# Nanobody variants against a GOLD domain-containing protein

A leucine on a target loop stood out at this site, surrounded in the starting design by side chains from the nanobody's framework, CDR2 and CDR3. The target was a GOLD domain-containing protein from Flavobacteriaceae. However plausible they look, all the structures and binding effects here were computed, and none was measured.

Target sequence: MKSISLIALFTLHLSFTACKTDDTPNDIICTLEYVYGLNVTLIDATNSNKITEDITVVATDGNYEEILTLGVDSFFGAGERAGTYTITITSANYQTYVSNPIELDANECHVIPKVIEITLQPI

Starting nanobody: QWQLVESGGGLVQAGGSLRLSCTASGFTVSDVLMGWYRQTAGNEREWVAFIFTDGRTSYADSVKGRFTISRDNAKNTVYLQMNSLKPEDTAVYYCAAANPGIPEPSWGQGTPVTVSS

Numbering runs sequentially along each chain, without an antibody scheme. The leucine was target L32, and the site also took in the loops around target E80 and C109. Each design was made from the best one so far, called the template, and compared with it.

## A to N at position 98

Binder A98, in CDR3, lay against target L32, E33 and Y34. With asparagine there, predicted binding favored the template by a wide margin. No reliable pose emerged, but a larger, polar side chain probably fitted poorly against this loop.

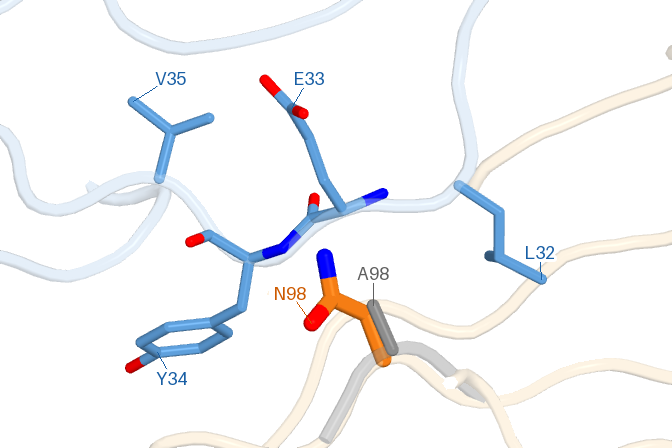
A to N at position 98, overlaid on the template's pose, with the old side chain gray, the new one orange, and target L32, E33, Y34 and V35 blue. Here and below, any dashes link polar atoms that lie close in one sampled model; the discussion ignores those that don't recur across predictions.

## A to G at position 98

Glycine removed the methyl group of binder A98, beside target L32, E33 and Y34. The model expected binding to fall steeply and could not place the binder with confidence. Alanine seemed to fill a small space that glycine left empty and asparagine overfilled.

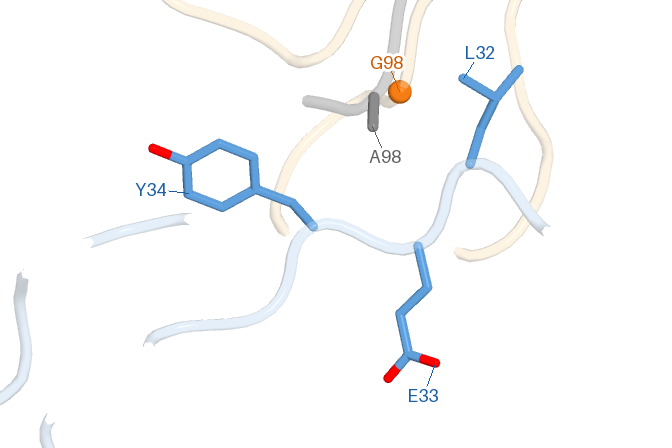
A to G at position 98, with target L32, E33 and Y34.

## R to S at position 56

In CDR2, binder R56 hydrogen-bonded to the backbone of target E80. The binder with serine was predicted to be a much weaker hit than the template. Its pose was uncertain, so contacts could not establish the cause.

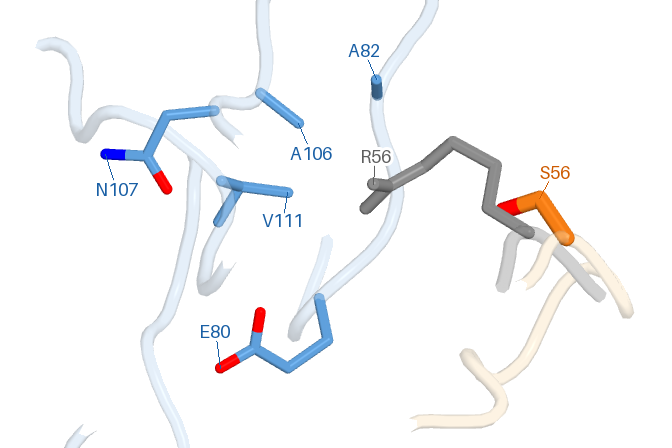
R to S at position 56, near target E80, A82 and N107.

## D to G at position 54

Binder D54, in CDR2, rested on target R81 and hydrogen-bonded to the backbone of target A82. According to the model, glycine likely enhanced binding greatly, and this design became the template.

G54 only grazed target E80 and R81, while binder R56 now bonded to the backbone of target N107. Glycine may have let CDR2 settle more comfortably, or helped by removing a negative charge near an acidic site.

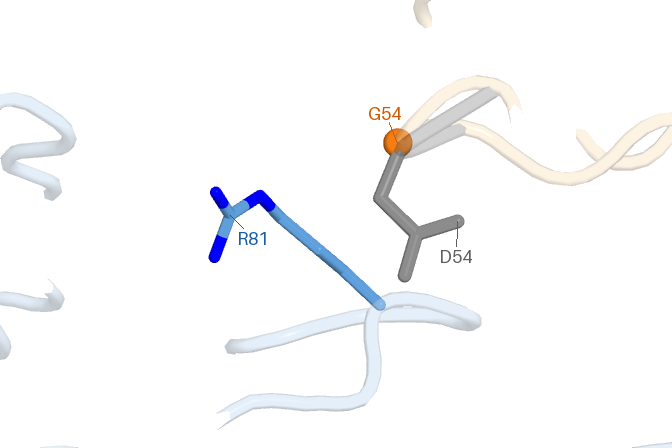
D to G at position 54, beside target R81, with the old binder overlaid on the new pose.

## F to Y at position 52

Binder F52, in CDR2, packed against target E80, C109 and H110. In silico, tyrosine lowered affinity. Y52 hydrogen-bonded to the backbone of target E108 and C109 but no longer met H110. Binder F50 traded target C109 for T31, and binder S58 stopped packing against target E108. The new bonds apparently did not repay the disturbed packing.

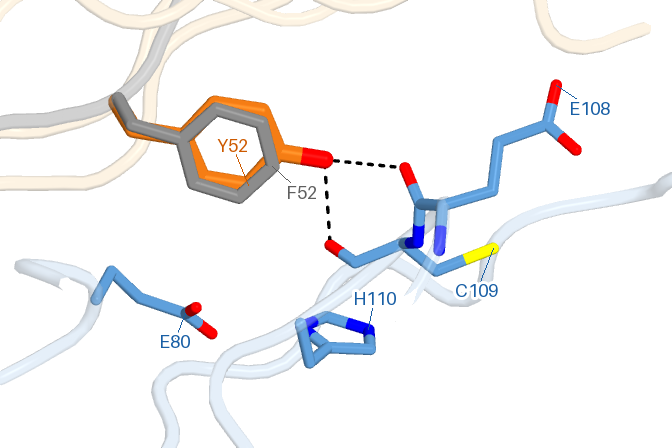
F to Y at position 52, with target E80, E108, C109 and H110.

## R to L at position 56

In the template, binder R56 bonded to the backbone of target N107. The leucine variant was predicted to gain affinity, and the mutation was carried forward alongside G54.

L56 merely brushed target A82. However, binder F52 now reached target A106, and binder T53 added packing and a backbone-to-backbone hydrogen bond with target E80. The benefit probably came through these better-seated neighbors.

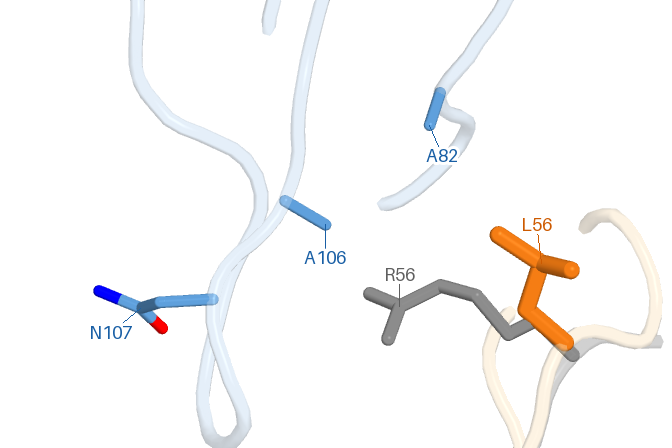
R to L at position 56, near target A82, A106 and N107.

## T to Y at position 53

Binder T53, in CDR2, hydrogen-bonded to the backbone of target G79 and E80 and packed against E80. Between tyrosine and the template, the computed advantage went heavily to the template. No dependable pose was found. A bulky ring presumably could not reproduce the close approach of threonine's hydroxyl.

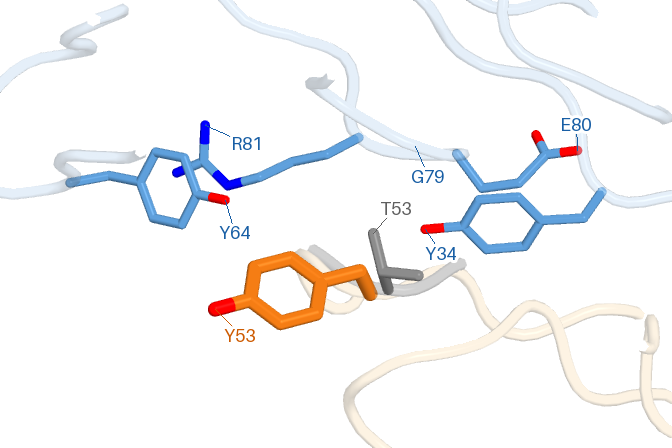
T to Y at position 53, overlaid on the template's pose, with target G79, E80 and R81.

## F to V at position 50

Binder F50, in CDR2, spanned target C30, L32 and C109. For valine, the model expected binding to drop sharply. V50 only skimmed target E108, binder W47 lost a contact with target I28, and binder D61 came near the similarly charged target E108. Valine was probably too short to bridge the nonpolar patch.

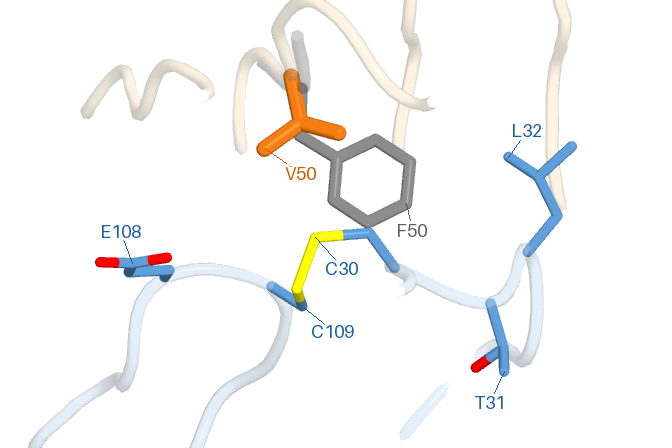
F to V at position 50, with target C30, L32, E108 and C109.

## L to I at position 33

Binder L33, in CDR1, leaned on target E80. With isoleucine, the binder was modelled as a far weaker hit, and its placement was unresolved. Because the two residues are isomers, branching closer to the backbone may have spoiled the fit.

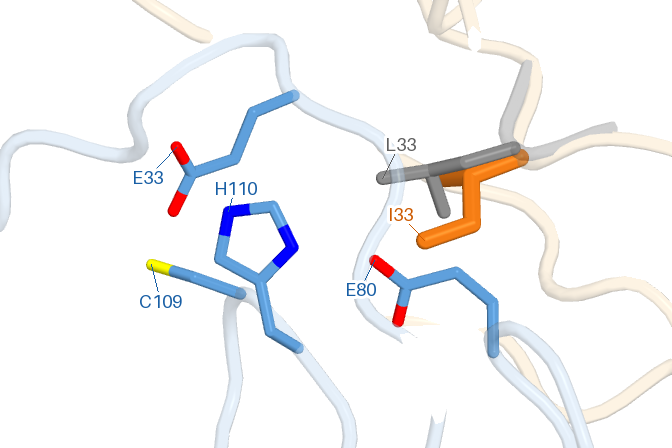
L to I at position 33, overlaid on the template's pose, with target E33, E80, C109 and H110.

## S to R at position 58

Binder S58, in CDR2, touched target E108 and hydrogen-bonded to its backbone. By the model's account, arginine likely had little effect on binding, and the template stayed. R58 still touched E108 but bonded to the backbone of target A106 and N107, while binder F52 reached target V111. No salt bridge appeared, and the exchange of backbone partners seemed an even trade.

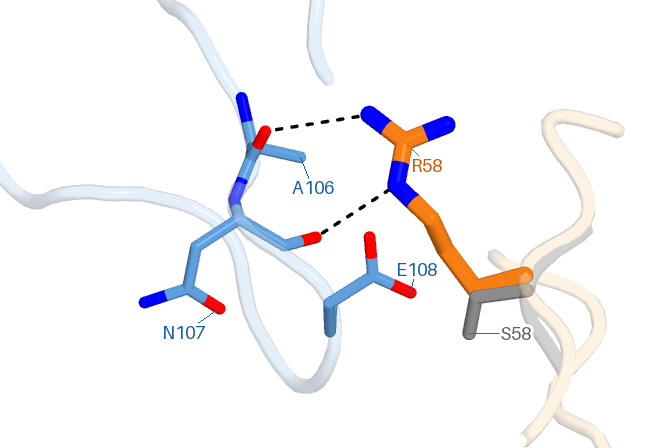
S to R at position 58, with target A106, N107 and E108.

## V to A at position 32

Binder V32, in CDR1, made only glancing contact with target Y34. In silico, alanine raised affinity, so it joined G54 and L56 in the template. A32 touched Y34 just as lightly, and the contacts did not explain the gain.

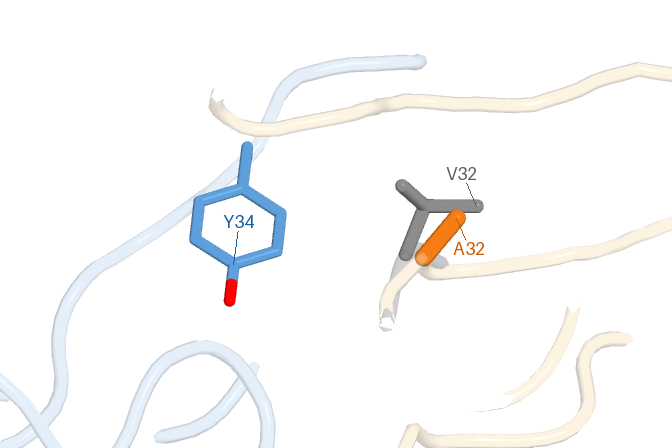
V to A at position 32, beside target Y34.

## F to V at position 52

Binder F52 now sat against target E80, A106, C109 and H110. The valine variant was predicted to lose a great deal of affinity, and it had no trustworthy pose. A short, branched side chain probably could not cover the same surface as the ring.

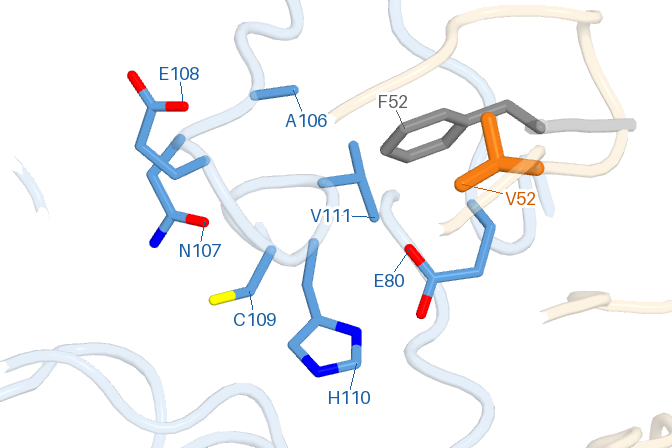
F to V at position 52, with target E80, A106, C109 and H110.

## F to G at position 52

Glycine removed the binder's whole side chain from between target E80, A106, C109 and H110. In predicted binding, the template held the advantage. G52 scarcely met E80, and binder T53 lost its packing there, although binder W47 gained contact with target E108. Lost packing likely caused the decline, but did not explain why glycine cost less than valine.

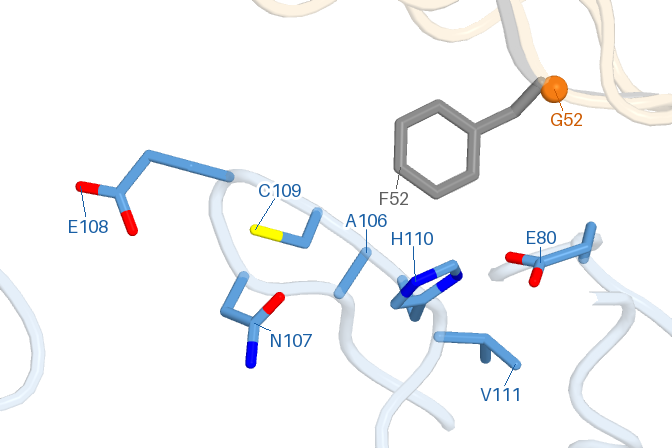
F to G at position 52, near target E80, A106, C109 and H110.

## T to G at position 53

Binder T53 held the backbone of target G79 and E80 through hydrogen bonds and packed against E80. For glycine, the model expected binding to fall. G53 kept only the backbone-to-backbone bond with E80, and the backbone of binder D31 gained a bond to target Y34. Together with the tyrosine result, this suggested that threonine's compact, polar side chain mattered.

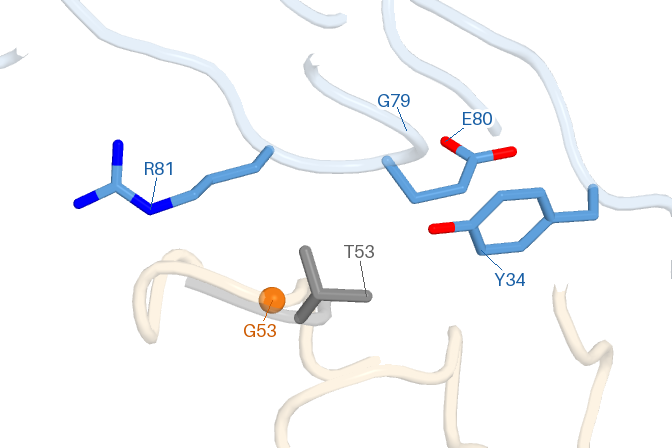
T to G at position 53, with target Y34, G79, E80 and R81.

## L to V at position 56

Binder L56 lightly touched target A82. The binder with valine was predicted to be a comparable hit, and leucine was retained. V56 made no lasting target contact, and binder F50 lost its contact with target L32. Direct contact from position 56 thus seemed dispensable, leaving serine's result on the starting template unexplained.

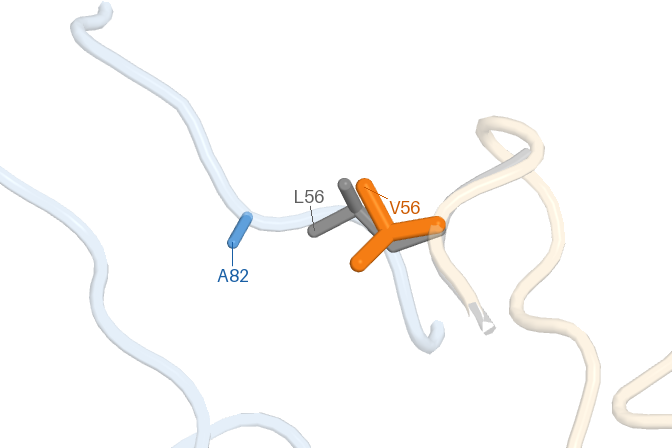
L to V at position 56, near target A82.

## F to W at position 52

Tryptophan enlarged the binder ring that met target E80, A106, C109 and H110. From what the model said, it likely diminished binding severely. W52 exchanged target E80 for E108, binder F50 lost target L32, and binder D61 approached the negative charge of E108. The larger ring may have pushed the interface out of register.

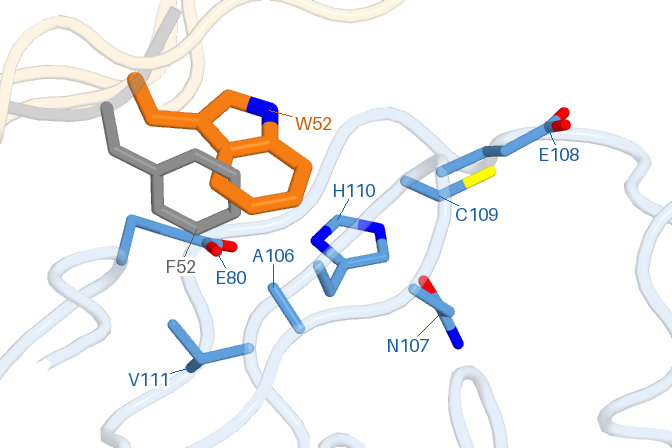
F to W at position 52, with target E80, A106, E108, C109 and H110.

## F to L at position 52

Leucine replaced the binder's flat ring against target E80, A106, C109 and H110 with an aliphatic group. In silico, affinity declined. L52 kept E80 and H110 but missed A106 and C109, suggesting that hydrophobicity alone could not substitute for phenylalanine's shape.

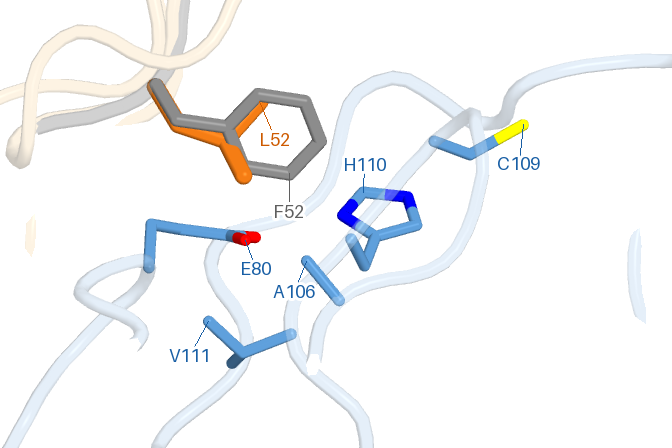
F to L at position 52, with the old binder overlaid on the new pose, near target E80, A106, C109 and H110.

## A to Y at position 98

Binder A98 still nestled against target L32, E33 and Y34. The tyrosine variant was expected to lose affinity heavily, and no convincing pose was obtained. As with asparagine, crowding was the likely cause.

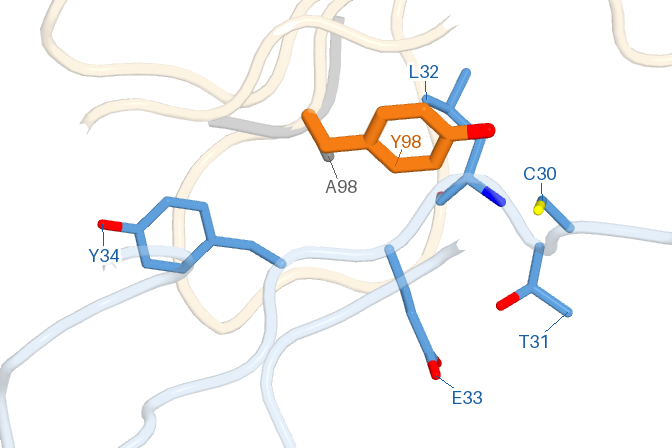
A to Y at position 98, overlaid on the template's pose, with target C30 through Y34.

## F to Y at position 52, alongside A32 and L56

Tyrosine was tried again, now that binder F52 contacted target A106 as well as E80, C109 and H110. The predicted advantage lay with the template, this time by a large margin.

Y52 again bonded to the backbone of target E108 and C109, but lost A106 and H110. Binder Y37 gained a bond to the backbone of target L32, while binder F50 lost target C109 and binder T53 lost its packing and backbone-to-backbone bond with target E80. This template may have had more to lose from the added hydroxyl.

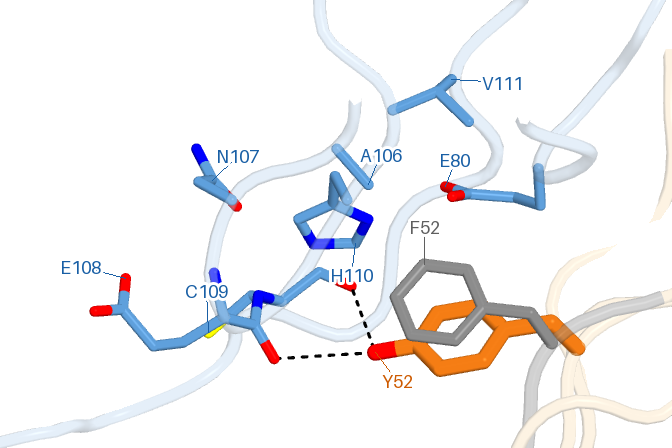
F to Y at position 52, with target E80 and A106 through V111.

## What the target wants from a binder

The best design combined D to G at position 54, R to L at position 56 and V to A at position 32. Its predicted binding ranked far above that of the start, and its interface was modelled with confidence.

Final nanobody: QWQLVESGGGLVQAGGSLRLSCTASGFTVSDALMGWYRQTAGNEREWVAFIFTGGLTSYADSVKGRFTISRDNAKNTVYLQMNSLKPEDTAVYYCAAANPGIPEPSWGQGTPVTVSS

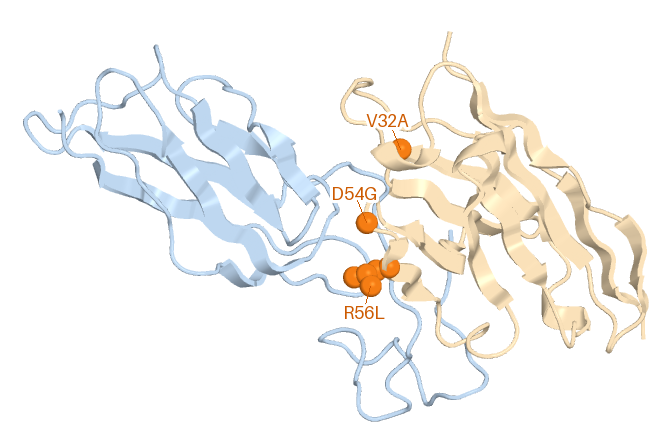
The final complex, with the target pale blue, the binder pale orange and the side chains that differ from the start as orange spheres.

The predictions favored a binder that enclosed target L32 with Y37, F50, A96, A98, P105 and W107, although only positions 50 and 98 were varied. They preferred phenylalanine to valine at 50, and alanine to anything larger or smaller tried at 98. Around target E80 and C109, they favored leucine at binder position 33, a plain phenyl ring at 52 and a backbone-bonding threonine at 53.

At the binder's margins, the predictions favored alanine at 32, glycine at 54 and leucine or valine at 56, while 58 accepted serine or arginine. They argued against resizing the closely packed side chains, against trading packing for extra hydrogen bonds and, more tentatively, against bringing binder D61 near target E108.